# Side-chain recognition between a minibinder and an O-methyltransferase family protein

The target was an O-methyltransferase family protein.

Target sequence: MAFDSISETIDPHQGIVAASTALGFAMNADVLTASLLRTLARSKPGGTFLELGTGTGLSTAWLLDGMDQHSTLISVDNDPACQAIAEQFLGHDERLTLVCQDGTEWIEANPGAFDFIFADTWAGKYLQLDETLAMLKLGGLYVIDDMLPQPNWPDGHDTKAEQLVAHLENRDDIVLTKLAWSTGLIIATKKD

Starting binder sequence: MSIYKKLRKIFKKLRAIMAAEWLETDDRKLRRVLKKSIAKVGIVNMALKEKVEEEEAAESGIN

Here is the predicted structure of the unmutated complex.
Amino acid sequence: MAFDSISETIDPHQGIVAASTALGFAMNADVLTASLLRTLARSKPGGTFLELGTGTGLSTAWLLDGMDQHSTLISVDNDPACQAIAEQFLGHDERLTLVCQDGTEWIEANPGAFDFIFADTWAGKYLQLDETLAMLKLGGLYVIDDMLPQPNWPDGHDTKAEQLVAHLENRDDIVLTKLAWSTGLIIATKKD
Amino acid sequence: MSIYKKLRKIFKKLRAIMAAEWLETDDRKLRRVLKKSIAKVGIVNMALKEKVEEEEAAESGIN
Repeated sequence: MAFDSISETIDPHQGIVAASTALGFAMNADVLTASLLRTLARSKPGGTFLELGTGTGLSTAWLLDGMDQHSTLISVDNDPACQAIAEQFLGHDERLTLVCQDGTEWIEANPGAFDFIFADTWAGKYLQLDETLAMLKLGGLYVIDDMLPQPNWPDGHDTKAEQLVAHLENRDDIVLTKLAWSTGLIIATKKD
Repeated sequence: MSIYKKLRKIFKKLRAIMAAEWLETDDRKLRRVLKKSIAKVGIVNMALKEKVEEEEAAESGIN
């Protein structure tokens, strides 16, 4: 029995994948990560969600599928071509606001308070981690992926990933679990 | 500070305030307007970013 097998999909999935391929965008979260995000999103009824790194909207679509009708999602990416694809497939969803802006600039300007943060870019992960975690509500979830070595990692990225893990594990205000799921994930929750 | 840097600073703050209200409001009409406005301000901010980058490149090349 393979636990890393996802038999479910969502309506916009194949369309977003096809548009991503046509654009030449290869950095969508895989279906294993997307499925986990959907499951965790369901745990936050009426929740306020932040995604740093929209890409073409694949993980965004799975987050929306997990969210209830009273939840809200802000998804930030600085690439307008990627954002145009996300808008094409997901822009009708009133729970979603797409923001085309540099993630570090977003974090500096918008301190918001969130029940769920998915950081899928350098901003909120390798940059401005403390500021990002300060936006997390008590009991909120901070989720990151791409924490295990991948073929596309630049030289020295393994050191940055190790430093990020050490920093998170040394904090007094979160509890976390590292998962060997997909590309390697960390799920953290704010306790204080 | 140049006019483009000043405008960019204002529009970034405006978008942050609109996003904060979008997260909190129960008014569906206002939510739809804010969502569209956030997108339009994003376009303006990108155009302003390009102008600021042009100014900074010209200043470096003038030296």

Every structure and outcome below reflects a computational prediction of the interface, not a laboratory measurement.

## Step 1: A19T and R31K

Together, A19T and R31K read as a loss in predicted affinity. Binder Ala19 had rested against target Trp106, and binder Arg31 had hydrogen-bonded to the backbone of target Glu94. The variant could not be placed reliably, and neither edit could be blamed alone. Both were dropped.

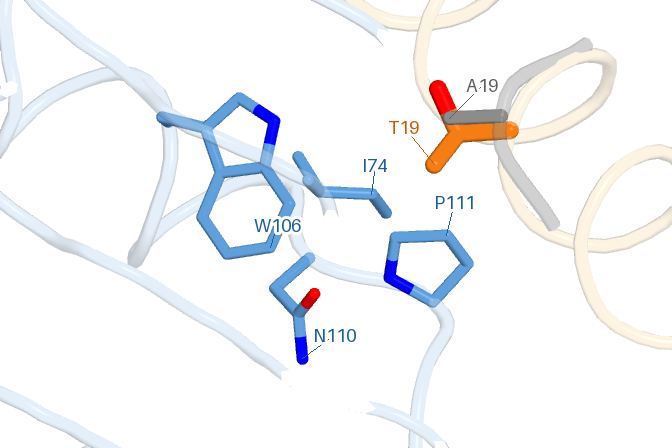
A19T near target Ile74, Trp106 and Asn110, with the old side chain gray, the new one orange and target residues blue. Here and below, any dashes link polar atoms that lie close in one sampled model; the text follows the consensus of the predictions, so the two can differ.

## Step 2: L23V and R31K

Judged against the parent sequence, L23V with R31K conferred no real change in predicted binding. Binder Leu23 had contacted target Thr48, Ile74 and Phe114, whereas the shorter valine reached only Thr48. Target Glu94 lost its hydrogen bond from binder position 31 and its salt bridge with binder Arg28. These contacts appeared dispensable here, but the edits were not kept.

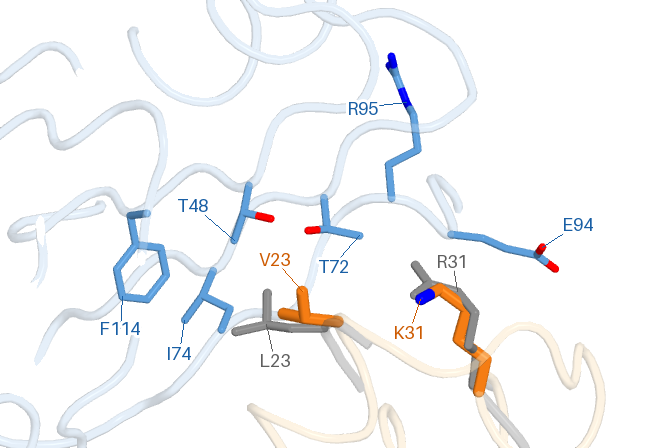
L23V and R31K with target Thr48, Ile74, Glu94 and Phe114.

## Step 3: A19R

The A19R edit seemed to hurt predicted binding severely and was discarded. Alanine's contact with target Trp106 gave way to a complex with no dependable arrangement. A long, charged side chain was probably hard to accommodate beside this largely nonpolar patch.

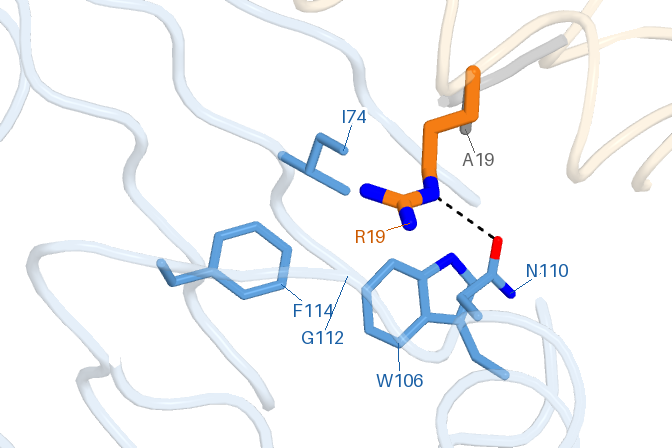
A19R among target Ile74, Trp106 and Phe114.

## Step 4: A19Q

Introducing A19Q improved predicted binding, and the variant became the parent sequence. Where alanine had simply leaned on target Trp106, glutamine hydrogen-bonded to target Thr97 and Trp106 and lay against Ile74. Its neutral amide apparently reached polar partners without burying a charge. On the second helix, binder Ile43 gained target Pro80 and Cys100, and binder Met46 gained target Asn78, while some first-helix packing was lost.

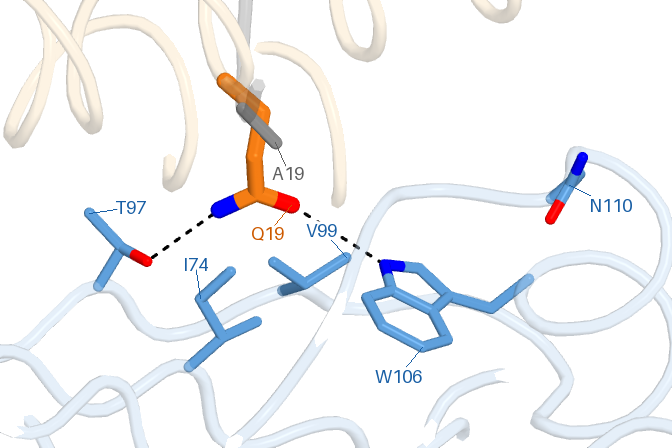
A19Q with target Ile74, Thr97 and Trp106.

## Step 5: W22L

The prediction for W22L was a large loss in affinity. Binder Trp22, on the first helix, had spread across target Thr72, Arg95, Leu96 and Thr97. Leucine yielded no trustworthy complex, suggesting that a smaller hydrophobic group could not replace the broad indole over these strands. Tryptophan stayed.

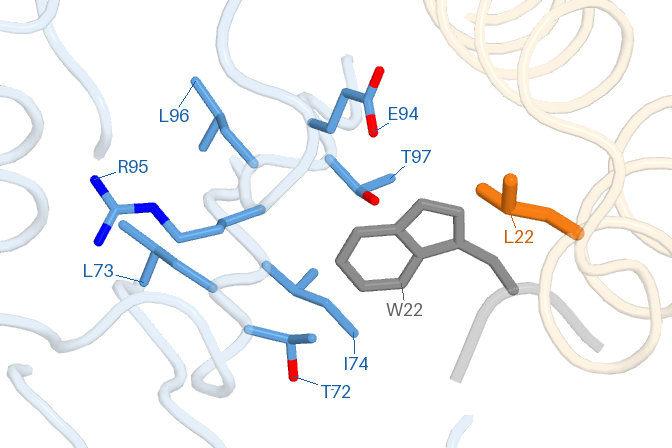
W22L facing target Thr72, Arg95, Leu96 and Thr97.

## Step 6: Q19S

Relative to the parent sequence, Q19S greatly diminished modelled binding. Serine touched target Trp106 but made neither of glutamine's hydrogen bonds, and the packing recently gained by binder Ile43 and Met46 vanished. Added contacts at binder Trp22 and Leu23 did not compensate. Polarity seemed insufficient without reach, and Gln19 was retained.

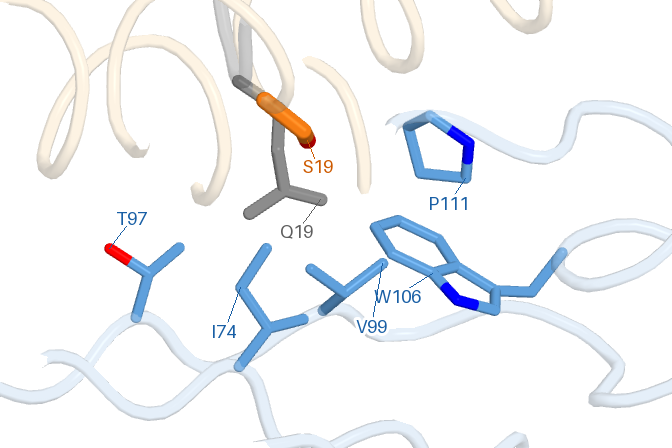
Q19S near target Ile74, Thr97 and Trp106.

## Step 7: W22S

The W22S edit appeared to do great harm to predicted binding and was rejected. Without the indole covering target Thr72 and Arg95 through Thr97, the binder found no reliable placement. As with leucine, lost packing surface was the likely cause.

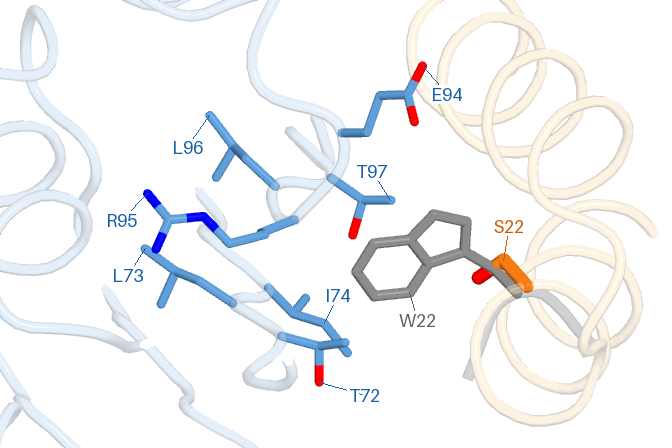
W22S laid onto the parent's pose, beside target Thr72, Arg95 and Thr97.

## Step 8: A39L

Introducing A39L brought a large improvement in predicted binding, and the edit joined A19Q in the parent sequence. Binder Ala39, on the second helix, had only grazed target Leu98. Leucine packed against both that strand residue and Glu87 on a target helix, plausibly filling space that a methyl group had left empty. Even glutamate offers methylene groups for such packing.

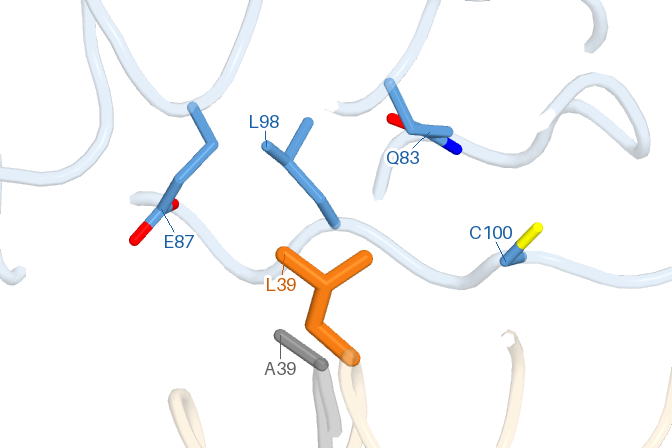
A39L with target Gln83, Glu87, Leu98 and Cys100.

## Step 9: K12I

K12I probably made no real difference to computed affinity and was not kept. Lysine and isoleucine alike merely brushed target Gln101 and Glu105, as suited a position at the rim of the interface.

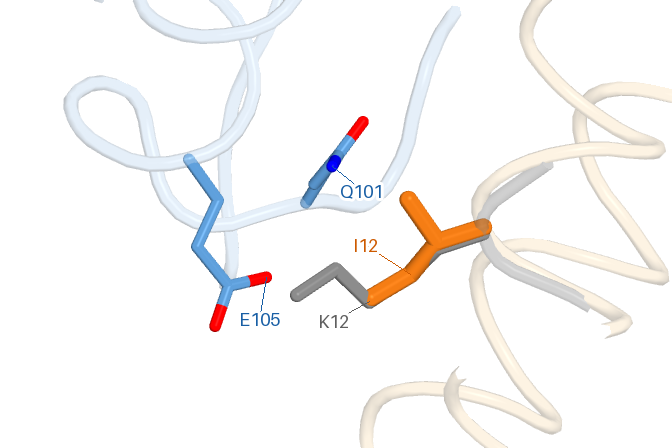
K12I beside target Gln101 and Glu105.

## Step 10: K35R and I38T

Compared with the parent sequence, K35R with I38T conferred much weaker predicted binding. Binder Lys35 had hydrogen-bonded to the backbone of target Gly91 and Leu96, while binder Ile38 had covered target Thr97. No credible complex remained. Arginine's wider head may have fitted poorly, or threonine may have offered too little nonpolar surface, but the pairing left the cause unresolved. Neither edit was kept.

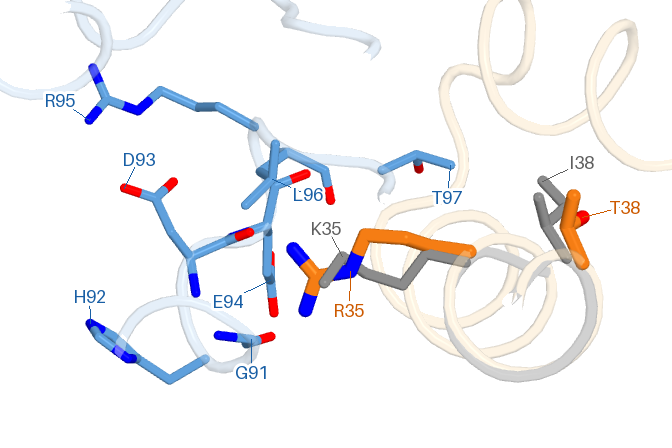
K35R and I38T superimposed on the parent's pose, with target Gly91, Asp93, Leu96 and Thr97.

## Step 11: N45D

The N45D edit seemed to do nothing to predicted binding and was set aside. Binder Asn45 had no persistent partner, and aspartate put a negative charge near target Glu105. Any repulsion was apparently minor, perhaps because the site was exposed.

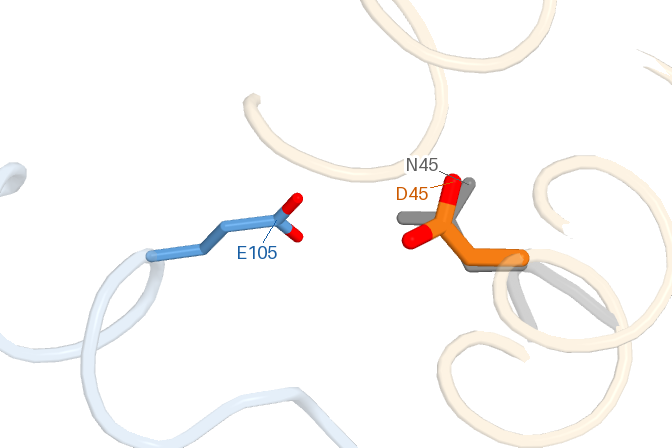
N45D near target Glu105.

## Step 12: F11L and R15N

Introducing F11L and R15N gave better predicted binding, and both entered the parent sequence. Binder position 11 made no lasting target contact before or after. Binder Arg15 had packed against target Val99 and hydrogen-bonded to Gln101, whereas asparagine scarcely reached Val99.

Elsewhere, binder Gln19 and Ile38 gained packing on target Val99, and binder Trp22 on target Leu73. Gln19 gave up packing on target Ile74 and Trp106, as did binder Arg32 on target Glu94. The helices may have settled differently, but the contacts did not clearly explain the gain, and neither edit could be credited alone.

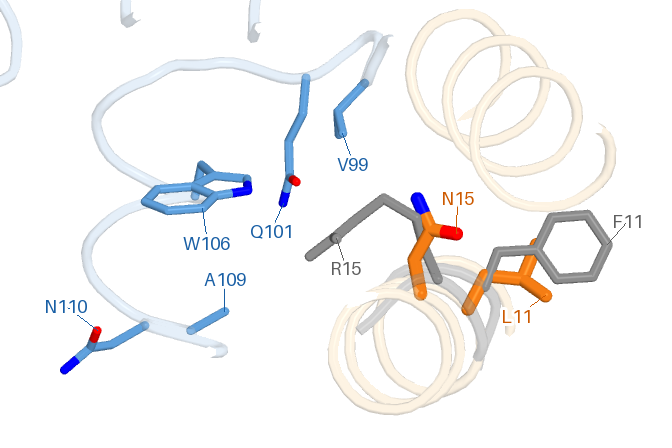
R15N and F11L with target Val99, Gln101 and Trp106.

## Step 13: K35L

K35L registered as a steep loss in predicted affinity and was dropped. Binder Lys35 had donated hydrogen bonds to the backbone of target Gly91, Asp93 and Leu96, where a loop ran into a strand. Leucine's side chain could donate none, and the binder's position became uncertain. This cluster of carbonyl oxygens seemed to favor an ammonium group.

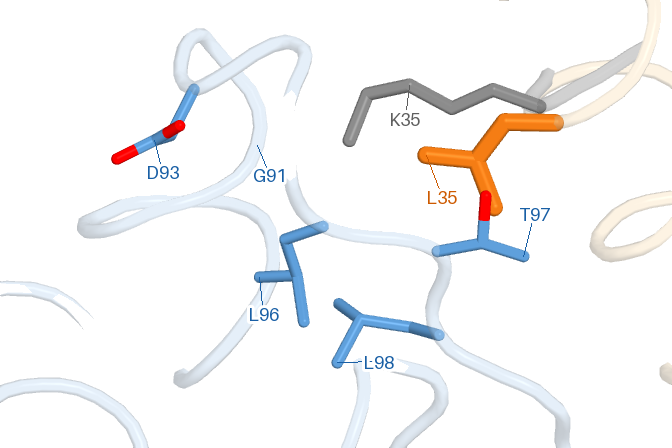
K35L overlaid on the parent's pose, near target Gly91, Asp93 and Leu96.

## Step 14: L39P

Set against the parent sequence, L39P diminished predicted binding and was not adopted. Proline lost leucine's contact with target Glu87 and only skimmed Leu98 and Cys100. The salt bridge from binder Arg28 to target Glu94 also disappeared. Reduced packing probably contributed, and proline, lacking a backbone NH, may have strained the helix.

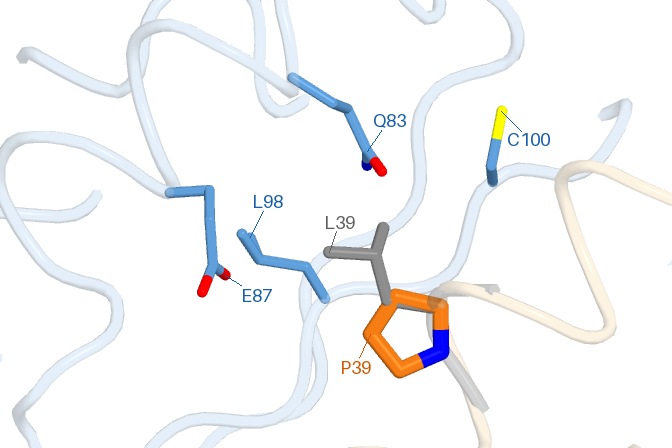
L39P facing target Glu87, Leu98 and Cys100.

## Step 15: L39F

The L39F edit seemed neither to help nor to hurt modelled binding, so leucine remained. Phenylalanine preserved the contacts with target Glu87 and Leu98 and added Gln83, while binder Ile38 lost target Val99. The site evidently accepted a larger hydrophobic group without rewarding it.

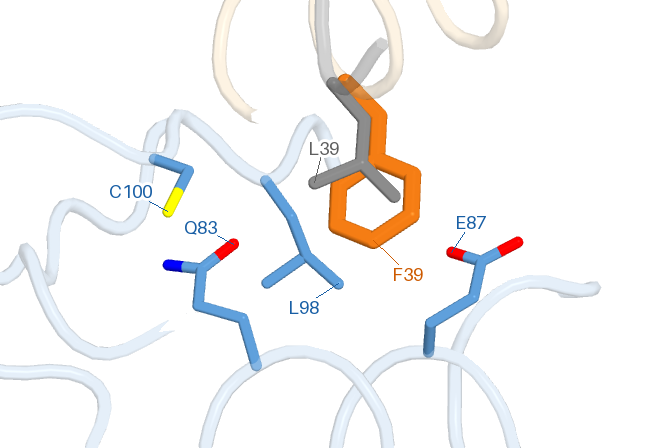
L39F among target Gln83, Glu87 and Leu98.

## Step 16: K12I

Introducing K12I into the updated parent sequence produced no appreciable shift in predicted binding. Isoleucine now packed against target Glu105, which lysine had hardly touched, and binder Gln19 gained a hydrogen bond to target Asn110. The added contacts brought no evident advantage, and the edit was left out.

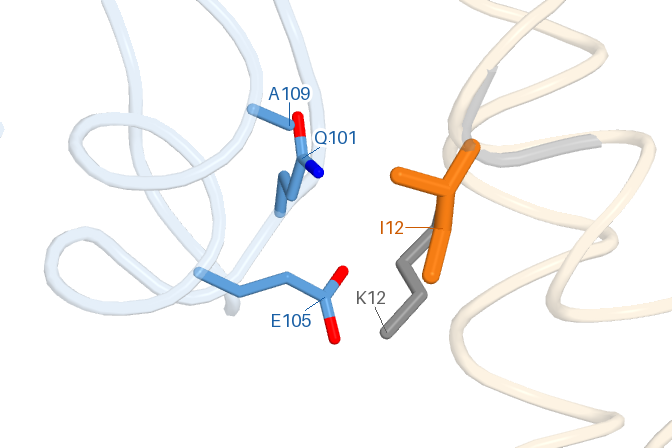
K12I with target Gln101, Glu105 and Ala109.

## What the target favored

The best design was the parent sequence established in step 12. It carried F11L, R15N, A19Q and A39L and was predicted to bind far better than the starting binder.

Final binder sequence: MSIYKKLRKILKKLNAIMQAEWLETDDRKLRRVLKKSILKVGIVNMALKEKVEEEEAAESGIN

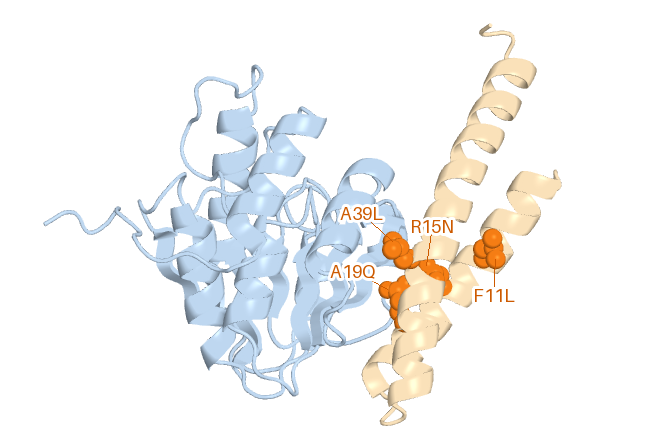
The final complex, with the target pale blue, the binder pale orange and side chains differing from the start as orange spheres.

The predictions favored a binder anchored through both helices. On the first, position 22 called for tryptophan's broad ring across the target strands around Thr72 and Thr97. Position 19 did best with glutamine, neutral and long enough to hydrogen-bond to target Trp106. On the second helix, position 35 called for lysine against the backbone of target Gly91, Asp93 and Leu96. Position 39 favored a bulky hydrophobic residue, leucine or phenylalanine, against target Glu87 and Leu98.

Around these anchors, binder Leu23, Ile38, Ile43 and Met46 supplied further packing. Salt bridges joined binder Arg8 to target Glu105, binder Arg28 and Arg32 to target Glu94, and binder Lys49 to target Asp102, although no step isolated the value of these supporting residues. The edits tried at binder positions 12 and 45 mattered little.

The predictions argued against shrinking binder Trp22, replacing Lys35 with a nonpolar residue, or combining K35R with I38T. They also disfavored arginine or a short side chain at position 19, and alanine or proline at position 39.